# Point mutations in a nanobody against ribosomal protein eS24

The target was small ribosomal subunit protein eS24 from a Candidatus Woesearchaeota archaeon.

Target sequence: MELTITGQKENALLQRKDVTATLSFDKATPSNAEVAKALAAKLSTSEDTIVVKRIEGGFGTTSAKVHALVYASAEQKLRIEPKKKAKKVEGAPAPAAK

Starting nanobody, numbered sequentially along the chain: QVQLQESGGGLVQPGGSLRLSCAASGDISSNYIMGWYRQAPGHQRELVAVKLRNGDSLYTESVKGRFTISRDNARKMVYLQMNSLKPEDTAVYYCNAEDASYYYGYYDYYDYWGQGTQVTVSS

Co-folded model of the target and the binder:
């Protein structure tokens, strides 16, 4: 897996960056966790400051576009993002788009 | 699925006031972060005010004390009260809903945007 940062946009009010990157891979699309680890290494920050919003890859492709948020600190991420103990929403299945 | 519709923009003199409204279709819960962004010609869109999940409001420095964000979940409305308007507040104002839920060890993340409402502050 190879990751290249293509853009960063600062959001000072939320103390985070909107990061875009391209991802090249030779097997299956990497998981959000694998991408977060690669982003942390590239940006010299901790995985716990990162949220992977979306990995946009076409079916049958070996590249994808990554959209992520990188917070100034893990504390700020916890302030903004939903808590890990958030209730499951009843009747909120997300069937695959057809 | 959420659709957002802004209203309440217009032409106003410096020192005047406007109240922007954002009507949401669908269910807006306390899990959504609701915010107002603005974009002036030739500038990037900037976050102006945000209502966090815990109910806290944050404002960019240029509007603190003049703008107030509020939400009414029962009516599915978000408001931006803009007082003491200045020419530099002239922009298209966009309502935004950020939906991020934690499922099965990862985030399920969506943004929703309105079409925008023009605010013009000119003498």
């Amino acid at each position: 897996m190879e990751l290249t940062i293509t853009g960063q946009k600062e959001n000072a009010l939320l103390q985070r960056k909107d990061v875009t990157a391209t991802l090249s891979f030779d097997k299956a699309t990497p998981s959000n966790a694998e991408v977060a680890k690669a982003l942390a290494a590239k940006l010299s920050t901790s995985e716990d400051t990162i949220v992977v919003k979306r990995i946009e890859g076409g079916f049958g492709t070996t590249s994808a576009k990554v959209h992520a948020l990188v917070y100034a600190s893990a504390e700020q991420k916890l302030r903004i993002e939903p808590k890990k103990k958030a209730k499951k929403v009843e009747g909120a299945p997300a069937p695959a788009a057809k | 699925q959420v659709q957002l519709q802004e209203s309440g923009g217009g032409l106003v003199q410096p020192g005047g006031s406007l109240r922007l409204s954002c009507a949401a279709s669908g269910d807006i819960s306390s899990n959504y972060i609701m915010g107002w962004y603005r974009q002036a010609p030739g500038h990037q869109r900037e976050l102006v005010a945000v209502k966090l999940r815990n109910g806290d409001s944050l404002y960019t420095e240029s509007v603190k004390g003049r703008f107030t964000i509020s939400r009414d979940n029962a009516r599915k409305m978000v408001y931006l009260q803009m007082n003491s308007l200045k020419p530099e507040d002239t922009a298209v104002y966009y309502c935004n809903a950020e939906d991020a839920s934690y499922y099965y060890g990862y985030y399920d993340y969506y943004d929703y945007w309105g079409q925008g409402t023009q605010v013009t502050v000119s003498s």

All structures and binding effects were predictions, obtained by evaluating computer-generated interfaces rather than by measurement.

1. With I33M in the binder's CDR1, the modelled interaction got stronger. The isoleucine had rested against target I80, and the methionine kept that contact while also reaching L14. Its longer, unbranched side chain probably suited the gap between these two hydrophobic helix residues. This mutant replaced the starting design as the reference.

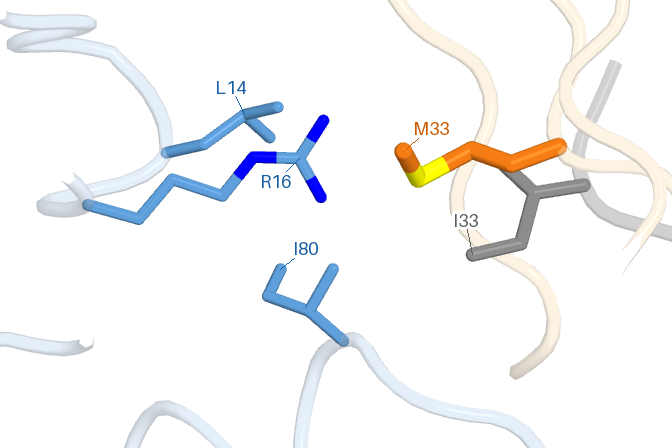
I33M with target L14, R16 and I80, showing the old side chain in gray, the new one in orange and target residues in blue. These views use one predicted model apiece and draw its polar contacts as dashes; the description keeps to bonds found in a majority of the models.

2. Y102F, in CDR3, left predicted binding about the same. The tyrosine had lain against target loop residue K84, whereas the phenylalanine only grazed K85. Neither the hydroxyl nor that particular contact seemed essential, and the reference kept its tyrosine.

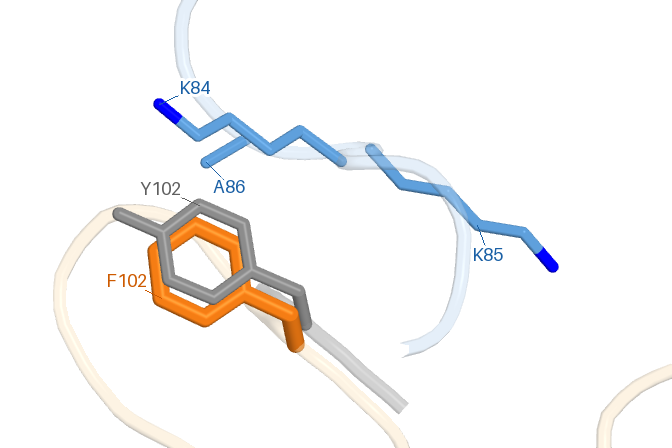
Y102F beside target K84, K85 and A86.

3. The CDR3 mutation D108E was predicted to boost binding. The aspartate had had no stable partner, and the glutamate, one methylene longer, merely brushed target A94 and A96. Elsewhere, binder Y107 gained a hydrogen bond to target E81, while binder Y109 lost contact with V51 and L69, and binder D111 lost its salt bridge to K53. The benefit may therefore have come indirectly, from a rearranged loop. I33M/D108E became the reference.

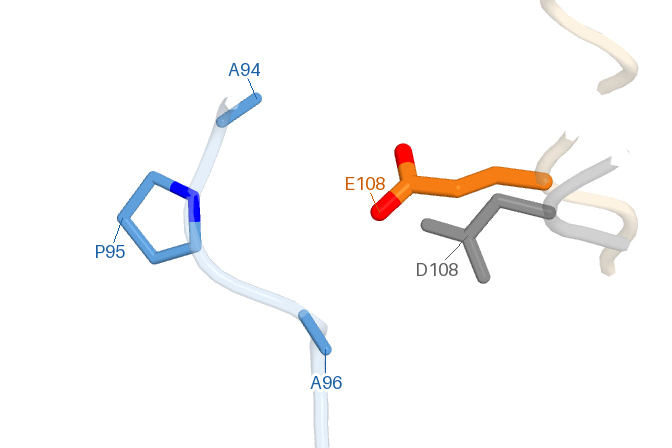
D108E with target A94, P95 and A96.

4. The calculation disfavored L58R in CDR2. Like the leucine, the arginine touched target L13, and it added hydrogen bonds to the L13 backbone and to Q76. However, it placed a positive charge near target R79, which lost its salt bridge with binder D56. Binder Y109 regained target L69, but binder L47 and Y107 lost N11 and V51, respectively. Charge repulsion plausibly helped to outweigh the new hydrogen bonds.

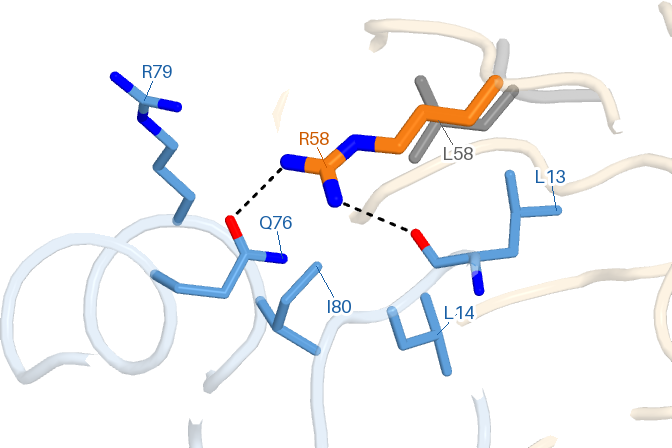
L58R among target L13, L14, Q76, R79 and I80.

5. R53V, also in CDR2, made the nanobody far less likely to bind, by the model. The arginine had donated a hydrogen bond to the backbone of target I80 and lain against P82. Valine, short and nonpolar, could make no such bond and only skimmed I80. The binder changed position, and its Y102 lost target K84, suggesting that the arginine had served as an anchor.

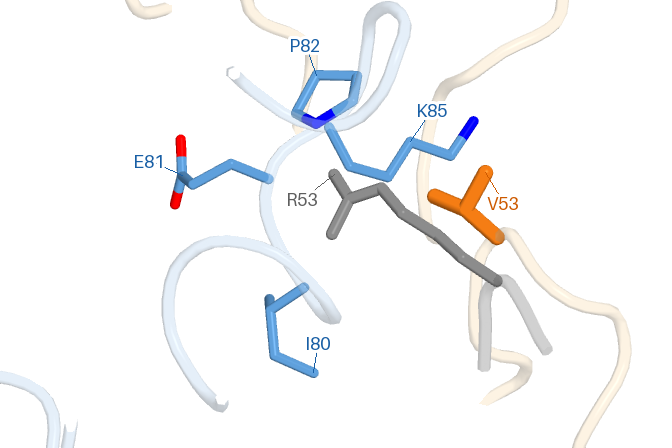
R53V near target I80, E81, P82 and K85.

6. The calculation was essentially indifferent to Y104Q in CDR3. The tyrosine had only brushed target K87, and the glutamine found no lasting partner, as might be expected of a peripheral position. Binder M33 and L47 lost their respective contacts with target L14 and N11 without an evident penalty. The mutation was not carried forward.

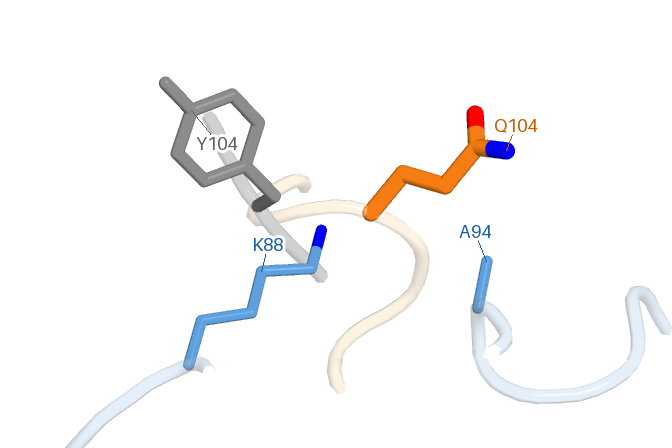
Y104Q with target K88 and A94, the old binder superimposed on the new pose.

7. The CDR3 mutant A100P was expected to be a weaker binder. Both alanine and proline touched target P82, but the nanobody settled differently. Its Y109 gained contact with target V51 and hydrogen bonds involving the backbone at K53 and R54. Meanwhile, binder D56, Y102 and Y107 lost target R79, K84 and V51, respectively. Proline restricts backbone geometry and may have forced a less suitable loop shape.

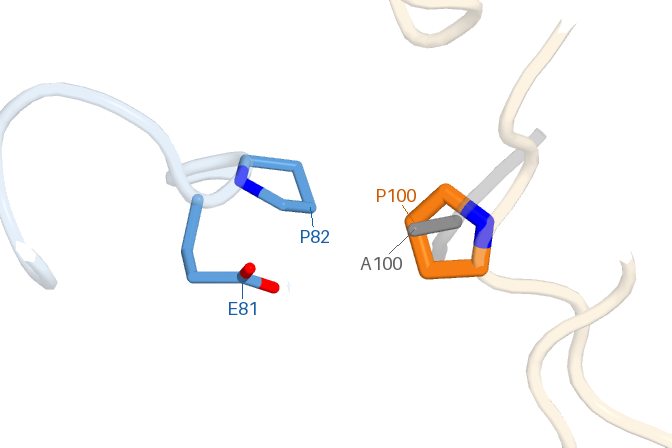
A100P next to target E81 and P82.

8. D99Y, in CDR3, strengthened the modelled interaction. Neither aspartate nor tyrosine made a persistent contact with the target, so direct interactions did not explain the gain. Binder Y107 did, however, now lie against target E81 as well as hydrogen-bonding to it, which hinted at an effect on loop conformation. I33M/D108E/D99Y became the reference.

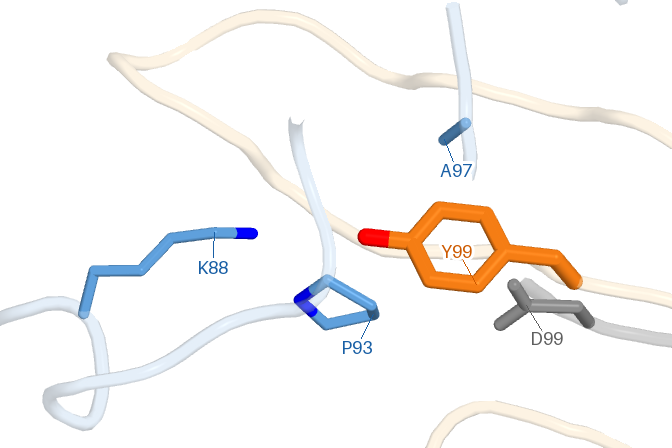
D99Y with target K88, P93 and A97.

9. Shortening the CDR2 leucine with L58V was predicted to diminish binding. Valine still touched target L13, and the recorded losses lay in CDR3: binder Y102 left target P82, and Y107 gave up both its packing and its hydrogen bond with E81. Binder Y109 took over the bond to E81 and gained V51. Leucine's extra reach may have helped to seat the nanobody, although the link to CDR3 was unclear.

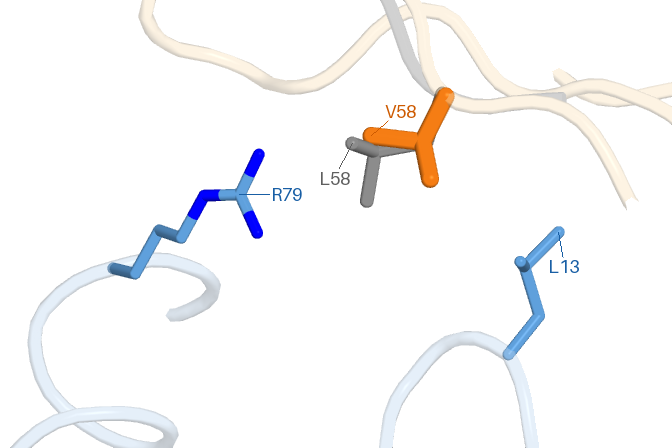
L58V beside target L13 and R79.

10. Y109H, in CDR3, made no appreciable difference to the modelled interaction. Histidine lay against target strand residue K53, as tyrosine had. A smaller, more polar ring was apparently enough to cover this lysine, and the reference was unchanged.

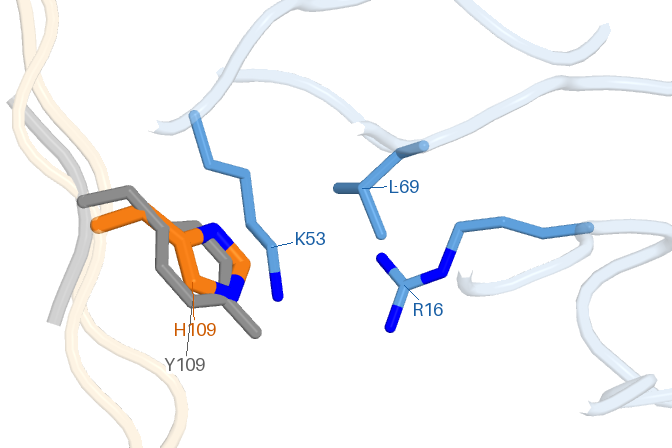
Y109H with target R16, K53 and L69.

11. M33W in CDR1 was strongly disfavored by the calculation. Methionine had bridged target L14 and I80, but with tryptophan the model could not place the nanobody reliably, so no new contacts could be assigned. The rigid indole was probably too bulky for a site that had accommodated isoleucine and methionine.

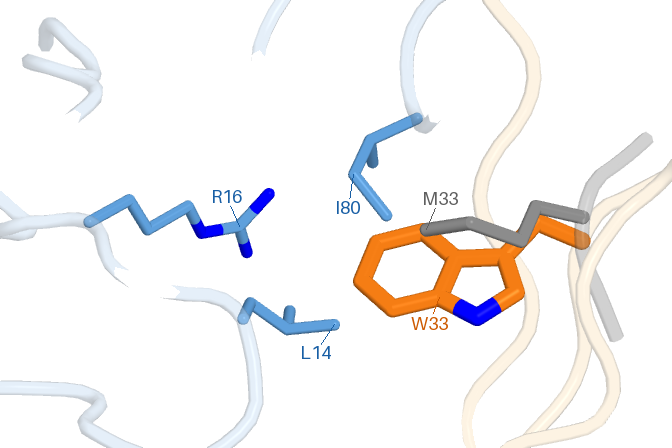
M33W with target L14, R16 and I80.

12. The modelled interaction weakened with Y99G in CDR3. Glycine, like tyrosine, had no consistent target partner, yet binder Y102 lost its packing against target P82, and Y107 its packing against E81. Removing the side chain may have deprived the loop of internal support.

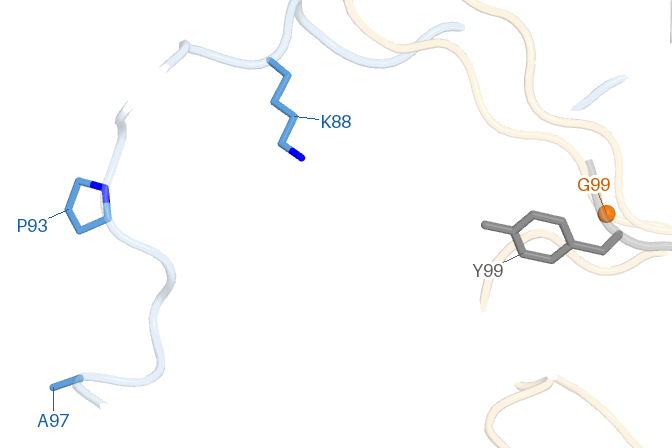
Y99G with target K88, P93 and A97.

13. R53S in CDR2 was expected to give a much weaker binder. The arginine's hydrogen bond to the target I80 backbone disappeared, and its packing against P82 gave way to glancing contacts with E81, P82 and K83. The nanobody moved, with its Y102 losing target P82 and K84 and its Y107 losing packing against E81. A restored salt bridge between binder D111 and target K53 did not compensate. Since serine fared poorly, as valine had, the position seemed to need reach as well as a hydrogen-bond donor.

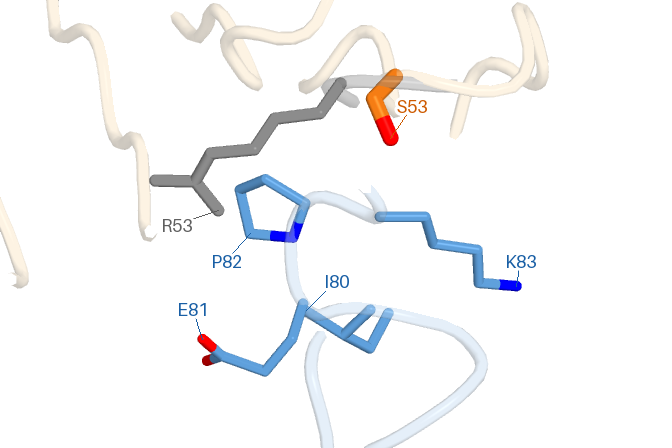
R53S beside target I80, E81, P82 and K83.

14. By the model, the CDR3 mutant S101L was less likely to bind. Serine had lightly touched target P82, and the larger leucine added only a faint contact with K85, apparently finding no hydrophobic pocket. Binder Y109 gained target V51 and a hydrogen bond to E81, and binder D111 paired with target K53. Binder Y107, however, no longer lay against E81, a loss that may have mattered more.

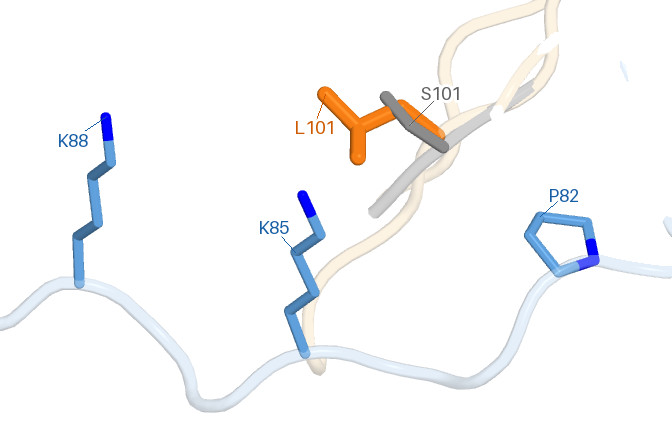
S101L near target P82, K85 and K88.

15. Y99L, in CDR3, lowered predicted binding. Leucine also stayed clear of the target, but the binder was repositioned. Its Y102 lost target P82, and its Y107 lost both interactions with E81. Binder Y109 instead engaged target V51 and E81, while D111 formed its salt bridge to K53. Hydrophobicity alone seemed unable to reproduce the effect of tyrosine.

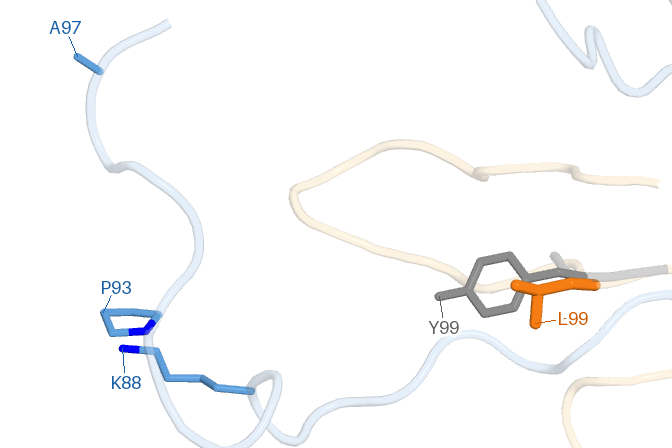
Y99L with target K88, P93 and A97.

16. The CDR2 mutation L52Y was disfavored in the calculation. Leucine had fitted against target R79 and I80, and tyrosine retained both while extending to L14. The nanobody nevertheless sat differently, suggesting that the larger ring had won its extra contact at the expense of the overall fit.

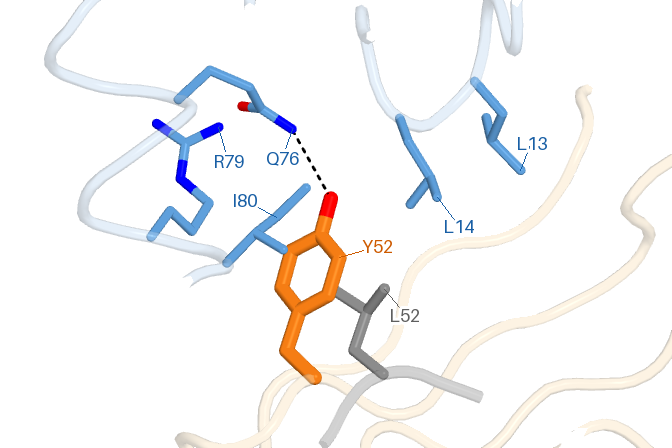
L52Y among target L13, L14, Q76, R79 and I80.

17. Y110P, in CDR3, was predicted to diminish binding sharply. The tyrosine had made no sustained target contact, and the proline just grazed target R54. The binder was displaced, and its Y107 lost target V51 and both interactions with E81. Salt bridges from binder R53 to target E81 and from binder D111 to target K53 did not offset this. Proline's constrained backbone, or the loss of the aromatic ring, probably disturbed the loop presenting Y107.

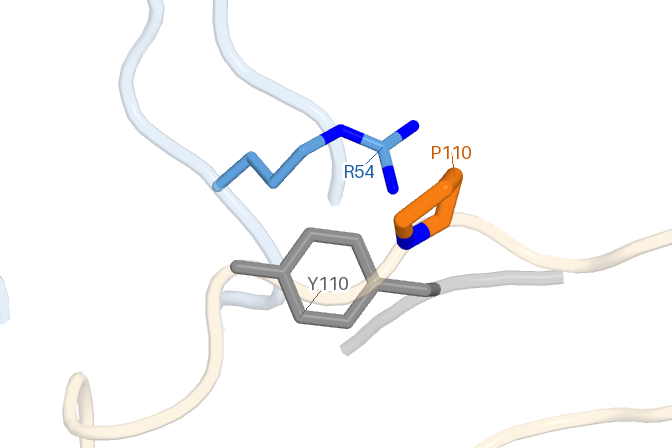
Y110P near target R54, with the old binder overlaid on the new pose.

18. With Y99E in CDR3, the nanobody was expected to bind more weakly. Glutamate had no stable target contact either. Binder Y102 lost target P82, and the hydrogen bond to target E81 passed from binder Y107 to Y109. New contacts of binder Y109 with target V51 and binder Y106 with target A94 did not make up the difference. Tyrosine was thus preferred to aspartate, glycine, leucine and glutamate, possibly because its ring supported the loop.

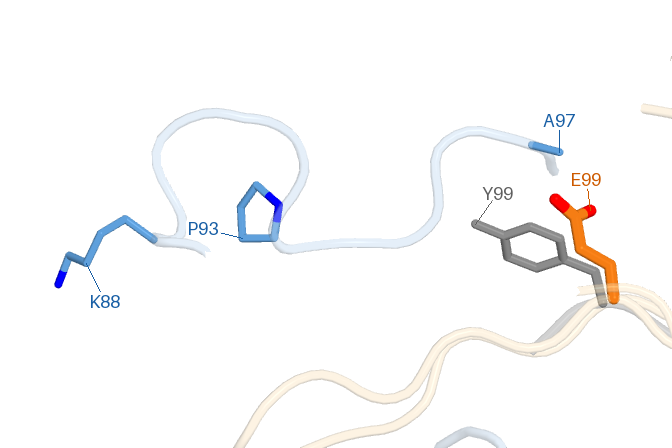
Y99E with target K88, P93 and A97.

The best design overall was I33M/D99Y/D108E. It had a confidently modelled interface and was expected to be a far stronger binder than the starting nanobody.

Final sequence: QVQLQESGGGLVQPGGSLRLSCAASGDISSNYMMGWYRQAPGHQRELVAVKLRNGDSLYTESVKGRFTISRDNARKMVYLQMNSLKPEDTAVYYCNAEYASYYYGYYEYYDYWGQGTQVTVSS

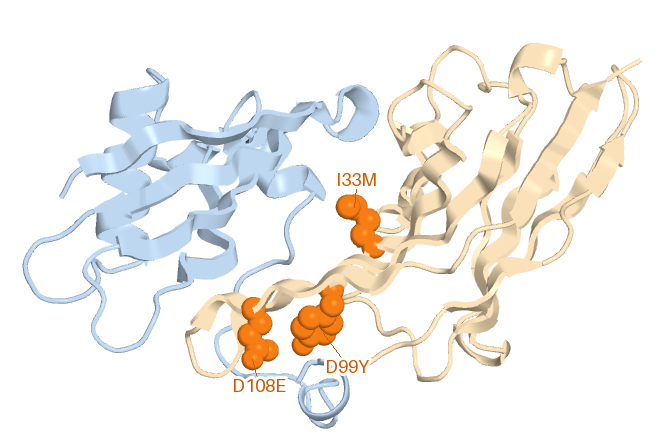
The final complex, with the target in pale blue, the binder in pale orange and the side chains that differ from the start as orange spheres.

Against this target, the predictions favored medium-sized hydrophobic side chains over the helix residues L13, L14 and I80. Binder M33 spanned L14 and I80, L52 met R79 and I80, L58 covered L13, and the unmutated framework residue L47 touched N11, L13 and L14. Bulky aromatics at binder positions 33 and 52 were disfavored, as were a shorter side chain at 58 and a positive charge there, close to target R79.

Around target I80 to K84, the calculation favored the long hydrogen-bond donor R53, which reached the I80 backbone, and the small binder residues A100 and S101 beside P82. Binder Y102 covered target P82 to K84, and Y107 lay against V51 and E81 while hydrogen-bonding to the latter. Binder E98 formed a salt bridge with target R16 despite lying near E81, though it was never varied. Phenylalanine at binder position 102, glutamine at 104 and histidine at 109, against target K53, were tolerated.

Within CDR3, the predictions also favored tyrosine at 99 and glutamate at 108, which hardly touched the target and probably acted through loop shape. They argued against shortening binder R53, placing proline at 100 or 110, or trading the contacts of binder Y102 and Y107 for additional ones elsewhere.